Shaping a nanobody interface for the auxilin phosphatase tensin-type domain

The chemical problem at this site on the phosphatase tensin-type domain of bovine auxilin is that greasy and polar groups lie side by side. Helices present leucines and aromatic rings among arginine and amide side chains, while nearby loops expose backbone groups. A binder has to cover the nonpolar surface without stranding polar atoms that would otherwise bond to water.

Target sequence: SVTSYTKGDLDFTYVTSRIIVMSFPLDSVDIGFRNQVDDIRSFLDSRHLDHYTVYNLSPKSYRTAKFHSRVSECSWPIRQAPSLHNLFAVCRNMYNWLLQNPKNVCVVHCLDGRAASSILVGAMFIFCNLYSTPGPAVRLLYAKRPGIGLSPSHRRYLGYMCDLLADK

Starting nanobody: QLQLVESGGGLVQPGGSLRLSCEASGSISSRNTMAWYRQAPGKQRELVAWIFGGSIIDYADSVKGRFTISRDNAKNTVYLQMNSLRPEDTAIYYCAAHGFVGAELIYHWGKGTPVTVSS

In silico complex, binder last:
């Protein structure tokens, strides 16, 4: 019989029913610790066939055909926060995808699995009007994915996002 | 109880215009997303346009340049101005408001207003 995956075999976290954060999907031929692209695809196809988009926040690419060409290449700098404009643009793209169909899910990853994904998901909680301040957004994200490394400067950055949305 | 009521649909010739309105009767934050969807006979409901806040707007490719979404928060109303209408725009148009209950995105739908574009 075909072996099904469990969530414990992959580094995936549903931070909401429709937003997933994961580690960078690597070809495991080299090492084997990380999410393999084929294993990630199999899981996503089994659960969300035709209803997922992957948001690659890293500057590193992979063959997008593995995810049926449903990959948004965001190419954020590895050691810098994105501009507020770019953060906002990705939030718009993700929100548009979610609005298109109630079954649609967003899958977010960066390169090191730490700050970029967390900033984006925190911004999404704020963008979607779930929270109007960064504190509760950060607390929800931390509860769902306790290993995140959000610094005080990251929290201030989310505060800038809140200010931008309140202004317009 | 949030209720969304669409109006302004009807029969119109190709090349014509219609303005749809959606009035909300409940509490809608100015930061809630308002959207228009449409469903043609035999097809799935598709997103047409959405507006978040006063200025964050997106459109389906098939309507860009012809349709304009806007909102008037004082009147608790969202509009869809539809110009240069084509027969393929024929559909029931639904207003929607999007919000969260907990961490889940919830859709609030209007009843729909029919639009027919034919000669």
């Amino acid at each position: 019989s075909v072996t099904s995956y469990t969530k414990g075999d992959l580094d995936f976290t549903y931070v909401t029913s429709r937003i997933i954060v994961m580690s960078f999907p690597l070809d495991s031929v080299d090492i084997g610790f990380r999410n393999q692209v084929d294993d990630i695809r199999s899981f996503l196809d089994s659960r969300h066939l035709d209803h997922y988009t992957v948001y690659n926040l890293s500057p590193k690419s992979y063959r997008t055909a593995k995810f049926h060409s449903r990959v948004s290449e965001c190419s954020w700098p590895i050691r810098q926060a994105p501009s507020l404009h770019n953060l906002f643009a990705v939030c718009r793209n993700m929100y548009n995808w979610l609005l298109q169909n109630p079954k649609n899910v967003c899958v977010v990853h960066c390169l090191d699995g730490r700050a970029a994904s967390s900033i984006l998901v925190g911004a999404m909680f704020i963008f979607c009007n779930l929270y109007s301040t960064p504190g509760p957004a950060v607390r929800l994200l931390y509860a769902k994915r306790p290993g995140i490394g959000l610094s005080p400067s990251h929290r201030r950055y989310l505060g800038y996002m809140c200010d931008l949305l309140a202004d317009k | 109880q949030l209720q969304l009521v669409e109006s302004g649909g009807g029969l119109v010739q190709p090349g014509g215009s219609l303005r749809l309105s959606c009035e909300a009767s409940g509490s809608i934050s100015s930061r809630n997303t308002m959207a228009w969807y449409r469903q043609a006979p035999g097809k799935q409901r598709e997103l047409v346009a959405w507006i978040f806040g006063g200025s964050i707007i997106d459109y389906a490719d098939s309507v860009k340049g012809r349709f304009t979404i806007s909102r008037d928060n004082a009147k608790n109303t969202v509009y869809l101005q539809m110009n240069s209408l084509r027969p393929e725009d024929t559909a029931i148009y639904y207003c929607a408001a999007h919000g969260f209950v907990g961490a889940e995105l919830i859709y609030h739908w209007g009843k729909g207003t029919p639009v027919t574009v034919s000669s």

All structures here were computed, and each gain or loss in binding is a model's assessment of the interface, not a measurement. Numbering runs sequentially along each chain and follows no antibody scheme. Each round was built on the best design so far, which I call the baseline.

Round 1 tried F52W+H98Y, and the predicted effect on binding was severely detrimental. In the starting nanobody, F52 in CDR2 rested against target L165, and H98 in CDR3 against target L99. Both changes enlarged a ring that was already in contact, so crowding is plausible, but the variant could not be placed reliably on the target.

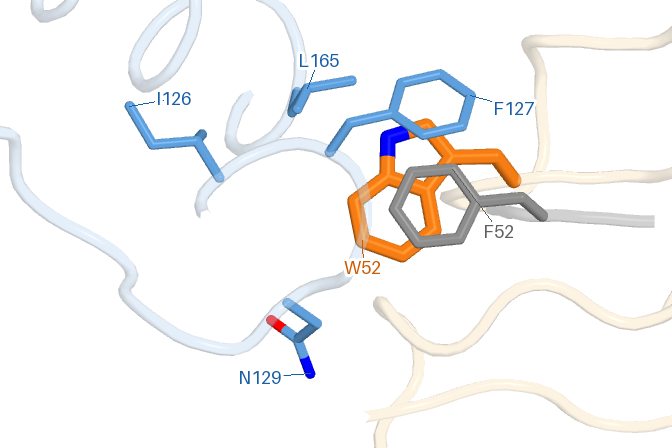
F52W near target I126, F127, N129 and L165, with the old side chain in gray, the new one in orange and target residues in blue. The close-ups each come from a single predicted structure, whose polar contacts are dashed; some don't hold up in repeat predictions, and the text doesn't count them.

In round 2, D58Q+A103Q was predicted to bind far more weakly than the baseline. D58 in CDR2 had grazed target R92 and N96, and A103 in CDR3 had sat against target T16. No dependable complex emerged. Removing a negative charge near an arginine could have hurt, as could replacing a small nonpolar contact with a long amide.

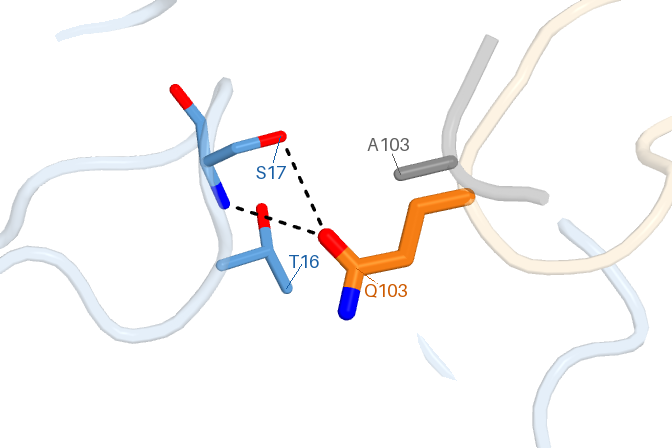
A103Q near target T16 and S17, with the old binder superimposed on the new pose.

Round 3, T33V+W50N, rendered the modelled binder much less potent. T33 in CDR1 had both touched and hydrogen-bonded to target Y95. W50 in CDR2 had covered target R92, Y95 and L99 while bonding to N96. Valine lacks the hydroxyl and asparagine cannot match the area of an indole, so either loss might explain why no convincing pose was found.

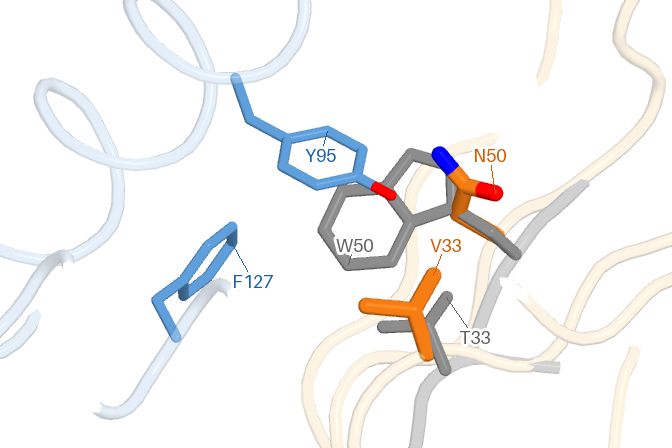
W50N and T33V near target Y95 and F127, with the old binder overlaid on the new pose.

Round 4 brought T33D+G102Q, whose computed effect was strongly unfavorable. Aspartate put a charge where threonine had met the ring of target Y95. Glutamine added bulk at a CDR3 glycine that had only brushed target L130 and may have helped the loop bend. The variant's placement was uncertain, so both explanations are guesses from the old contacts.

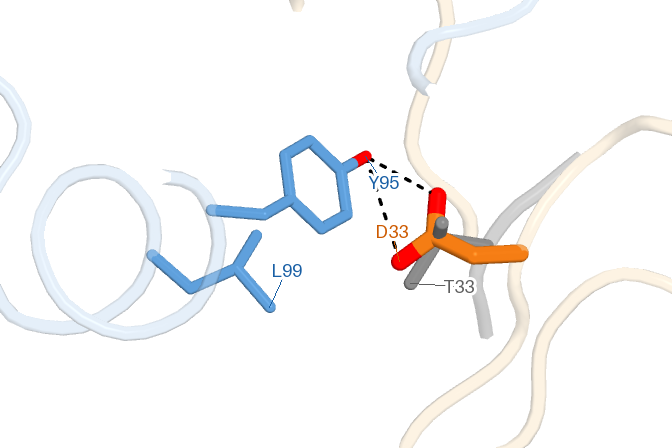
T33D beside target Y95 and L99.

Against the baseline, N32Y+A103G in round 5 came out far weaker in the prediction. N32 in CDR1 had made only glancing contact with target N129, and tyrosine needs much more room. Glycine removed the methyl group next to target T16 and probably loosened CDR3. There was no trustworthy pose in which to check either idea.

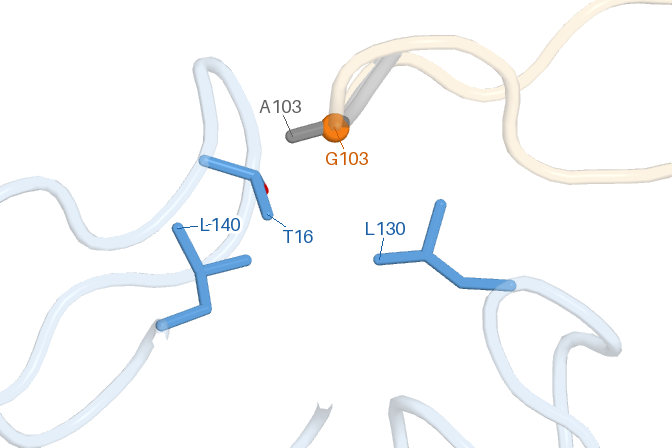
A103G with target T16, L130 and L140.

In round 6, R31K+D58T left the binder with much lower expected affinity. R31 in CDR1 had lain loosely along target I126, N129, Y131, S132 and L165, while binder D58 had just reached target R92 and N96. Such light contacts do not readily explain so large a drop, and the variant gave no reliable new ones.

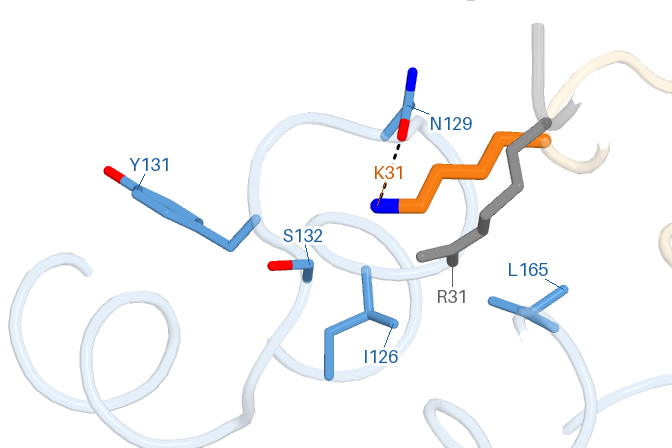
R31K among target I126, N129, Y131, S132 and L165.

Round 7 tested T33W+A103D, and its effect on predicted binding was very damaging. The small threonine at target Y95 became the bulkiest side chain available. The alanine at target T16 became a carboxylate, which is costly to strip of water. The model settled on no clear binding mode, and the starting design remained the baseline.

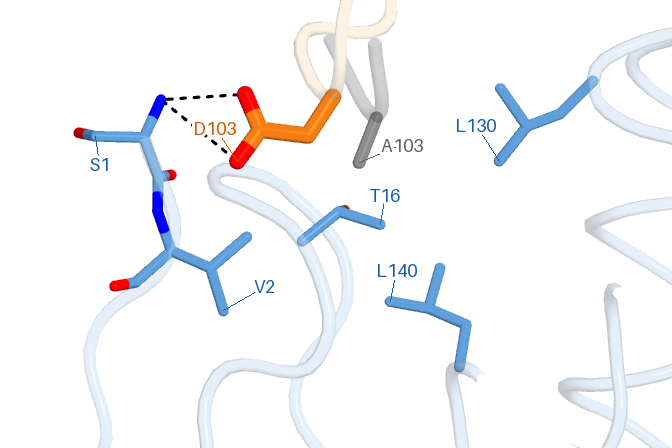
A103D with target S1, V2, T16, L130 and L140.

In round 8, F100W+A103L was predicted to be far stronger than the baseline. In CDR3, W100 kept the phenylalanine's contacts with target C128 and L130 and added a hydrogen bond to the C128 backbone, something an indole NH can do and a phenyl ring cannot. L103 still touched target T16 but also reached L130 and L140. Elsewhere, binder F52 left target L165 and now lay against N129.

Leucine seems to have filled a nonpolar patch that alanine was too short to cover. That fits the poor showing of the variants with glutamine, glycine or aspartate there, although none of these changes was tested alone. Both changes were carried forward.

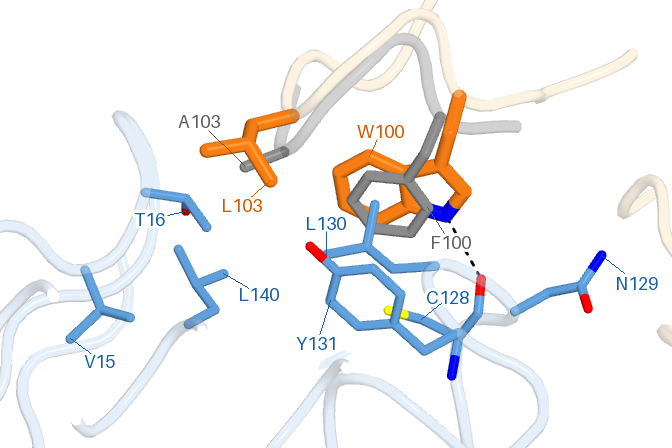
A103L and F100W with target V15, T16, C128, N129, L130, Y131 and L140.

Round 9, I57T+Y107W, made the binder neither more nor less potent in the model. Y107 in CDR3 had hydrogen-bonded to target R18 and the L98 backbone while leaning on P102. Tryptophan lost both bonds but lay against target L99 and P102. In CDR2, T57 made a backbone hydrogen bond to target R92, which I57 only skimmed in this baseline, and binder R31 gained one to the target I126 backbone. The gains and losses may have cancelled, and neither change was kept.

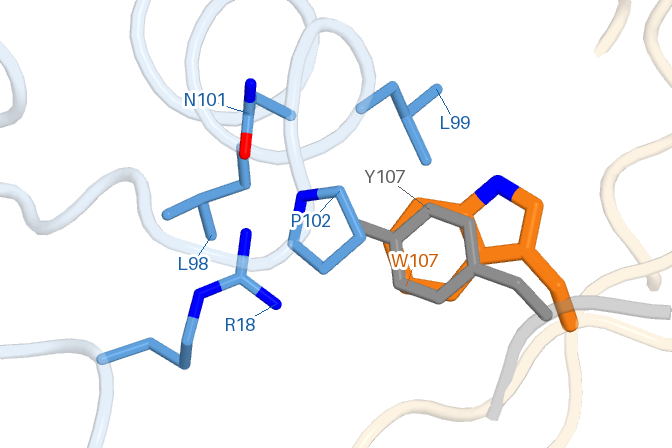
Y107W near target R18, L98, L99, N101 and P102.

Round 10 tried S29D+G54N, with a detrimental effect on computed binding. Binder position 29, in CDR1, had no lasting target contact before or after. G54 in CDR2 had brushed target K168, and N54 found no steady partner. The contacts say little about this loss, and the baseline stood.

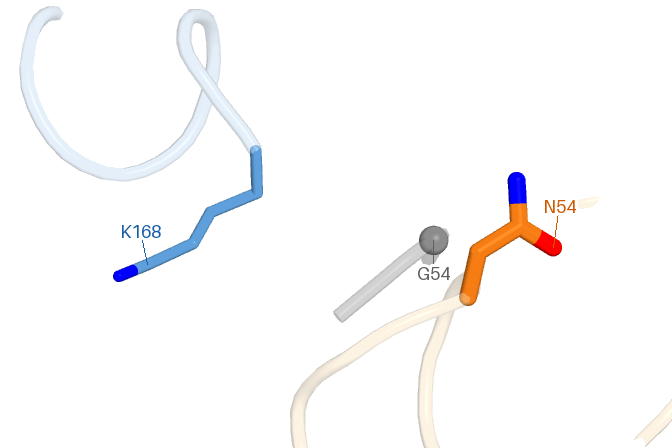
G54N and target K168.

Compared with the baseline, N32T+Y107I in round 11 was slightly stronger by prediction. Neither the old nor the new residue at position 32 held a steady contact. I107 gave up the tyrosine's interactions with target R18, L98 and P102 without replacing them. The contacts do not account for the gain, but the result suggests that the tyrosine's hydrogen bonds were dispensable. This pair joined the baseline.

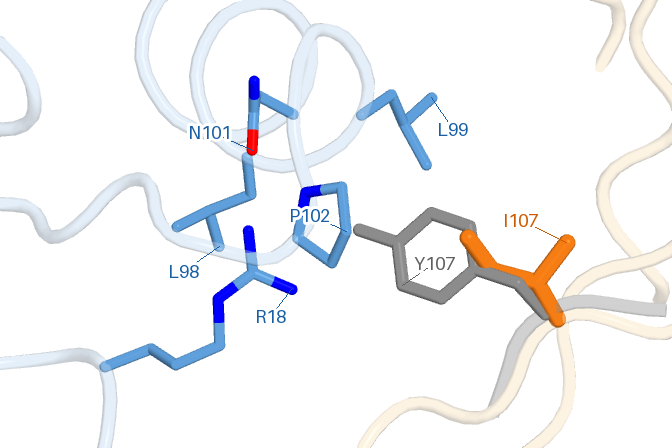
Y107I near target R18, L98, L99, N101 and P102.

In round 12, F52N+D58N left predicted potency about where it was. N58 hydrogen-bonded to target R92 and N96, which the aspartate had only grazed. N52 lost the ring's contact with target N129 and scarcely reached F127 and L165. Nearby, binder I56 traded target K168 for R92 and F127, and binder R31 came off target N129. The new bonds may simply have offset lost packing, and the pair was set aside.

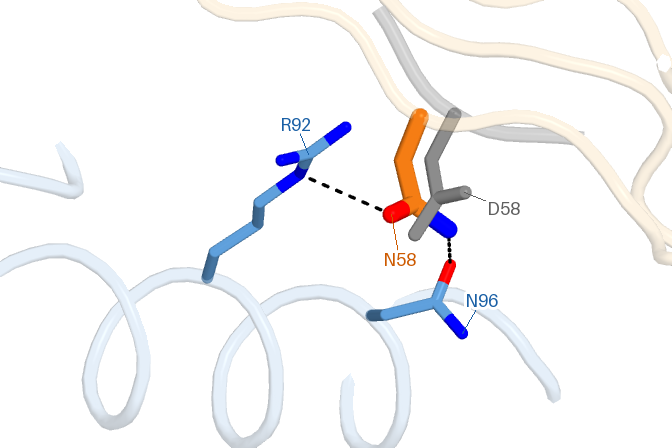
D58N facing target R92 and N96.

Round 13 made R31S+T33W, and the modelled effect was sharply negative. S31 replaced the arginine's packing against target N129 with a backbone hydrogen bond. W33 lost the hydrogen bond to target Y95 but touched F88, Y95, F127 and L165 and bonded to the F127 backbone. Locally that looked attractive, yet the whole nanobody shifted. Its framework residue Y37 lost a bond to the target L99 backbone, and its L47 left target L99 and Q100, with both picking up target N96. I would infer that the large ring won its contacts at the expense of the overall fit.

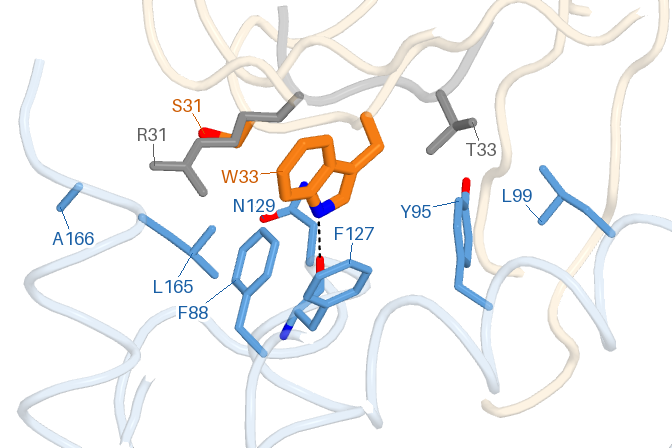
T33W and R31S with target F88, Y95, L99, F127, N129, L165 and A166.

In round 14, H98F+W100F was computed to be roughly equivalent to the baseline. F98 sat on target L99 as histidine had. F100 lost the bond to the target C128 backbone but touched C128, N129 and L130. In CDR2, F52 moved from target N129 to F127 and L165, and G54 formed a backbone-to-backbone bond with target K168. Tryptophan at position 100 therefore seemed unnecessary, at least alongside F98. The baseline was retained.

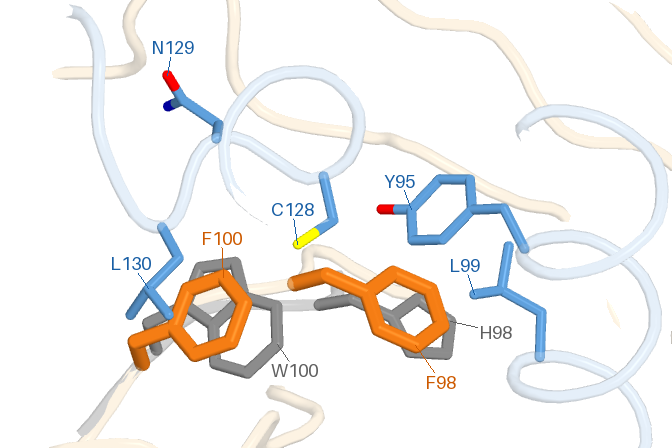
W100F and H98F with target Y95, L99, C128, N129 and L130.

Round 15, F52N+G54N, rendered the binder slightly more potent in the prediction. N52 exchanged the ring's contact with target N129 for a hydrogen bond to the F127 backbone. N54 bonded to target N129, whereas glycine had merely brushed K168. Binder R31 gained a bond to the target N129 backbone, and binder I56 gained contact with target F127 and L165. Each change had appeared earlier in a pair that brought no benefit, so the two amides may work together along this loop, though the other changes and backgrounds differed too. Both were kept.

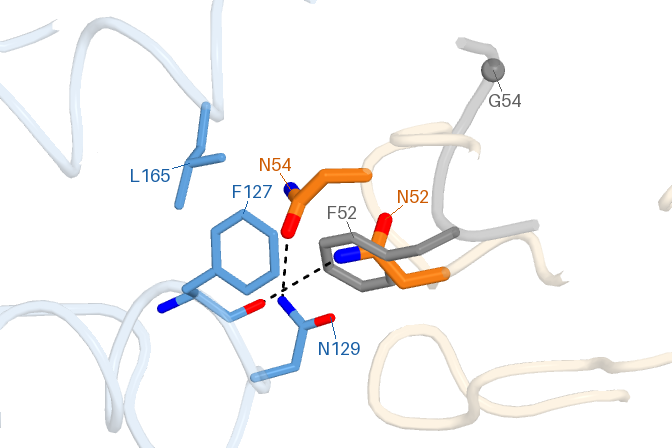
F52N and G54N near target F127, N129 and L165.

The best design overall was N32T+F52N+G54N+F100W+A103L+Y107I. It had a confidently modelled interface and was predicted to bind far better than the start.

Final sequence: QLQLVESGGGLVQPGGSLRLSCEASGSISSRTTMAWYRQAPGKQRELVAWINGNSIIDYADSVKGRFTISRDNAKNTVYLQMNSLRPEDTAIYYCAAHGWVGLELIIHWGKGTPVTVSS

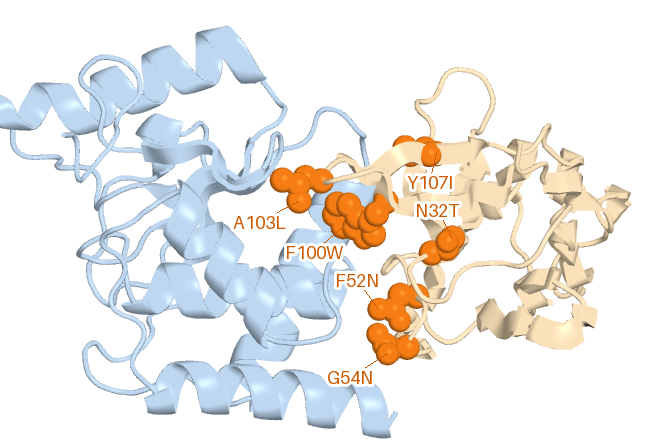
The whole final complex, with the target in pale blue, the binder in pale orange and side chains that differ from the start as orange spheres.

The predictions favor a binder that preserves its seat on the target helix running through R92, Y95, N96 and L99. In the final model, that meant a small hydroxyl side chain at binder position 33, a broad indole at 50, and framework Y37 and L47 against target L99. Binder D58 formed a salt bridge with target R92, though asparagine was tolerated there in one pairing. In CDR3, the favored arrangement is a leucine at 103 reaching target T16, L130 and L140, with an aromatic ring at 100 over target C128 and L130.

Around target F127 and N129, the predictions modestly favor paired amides at binder positions 52 and 54, while position 107 tolerated nonpolar replacements. They argue against changing binder T33, shrinking W50, or putting glycine or a polar side chain at 103, bearing in mind that each warning comes from paired changes. Extra contacts that come with displacing the framework are also best avoided.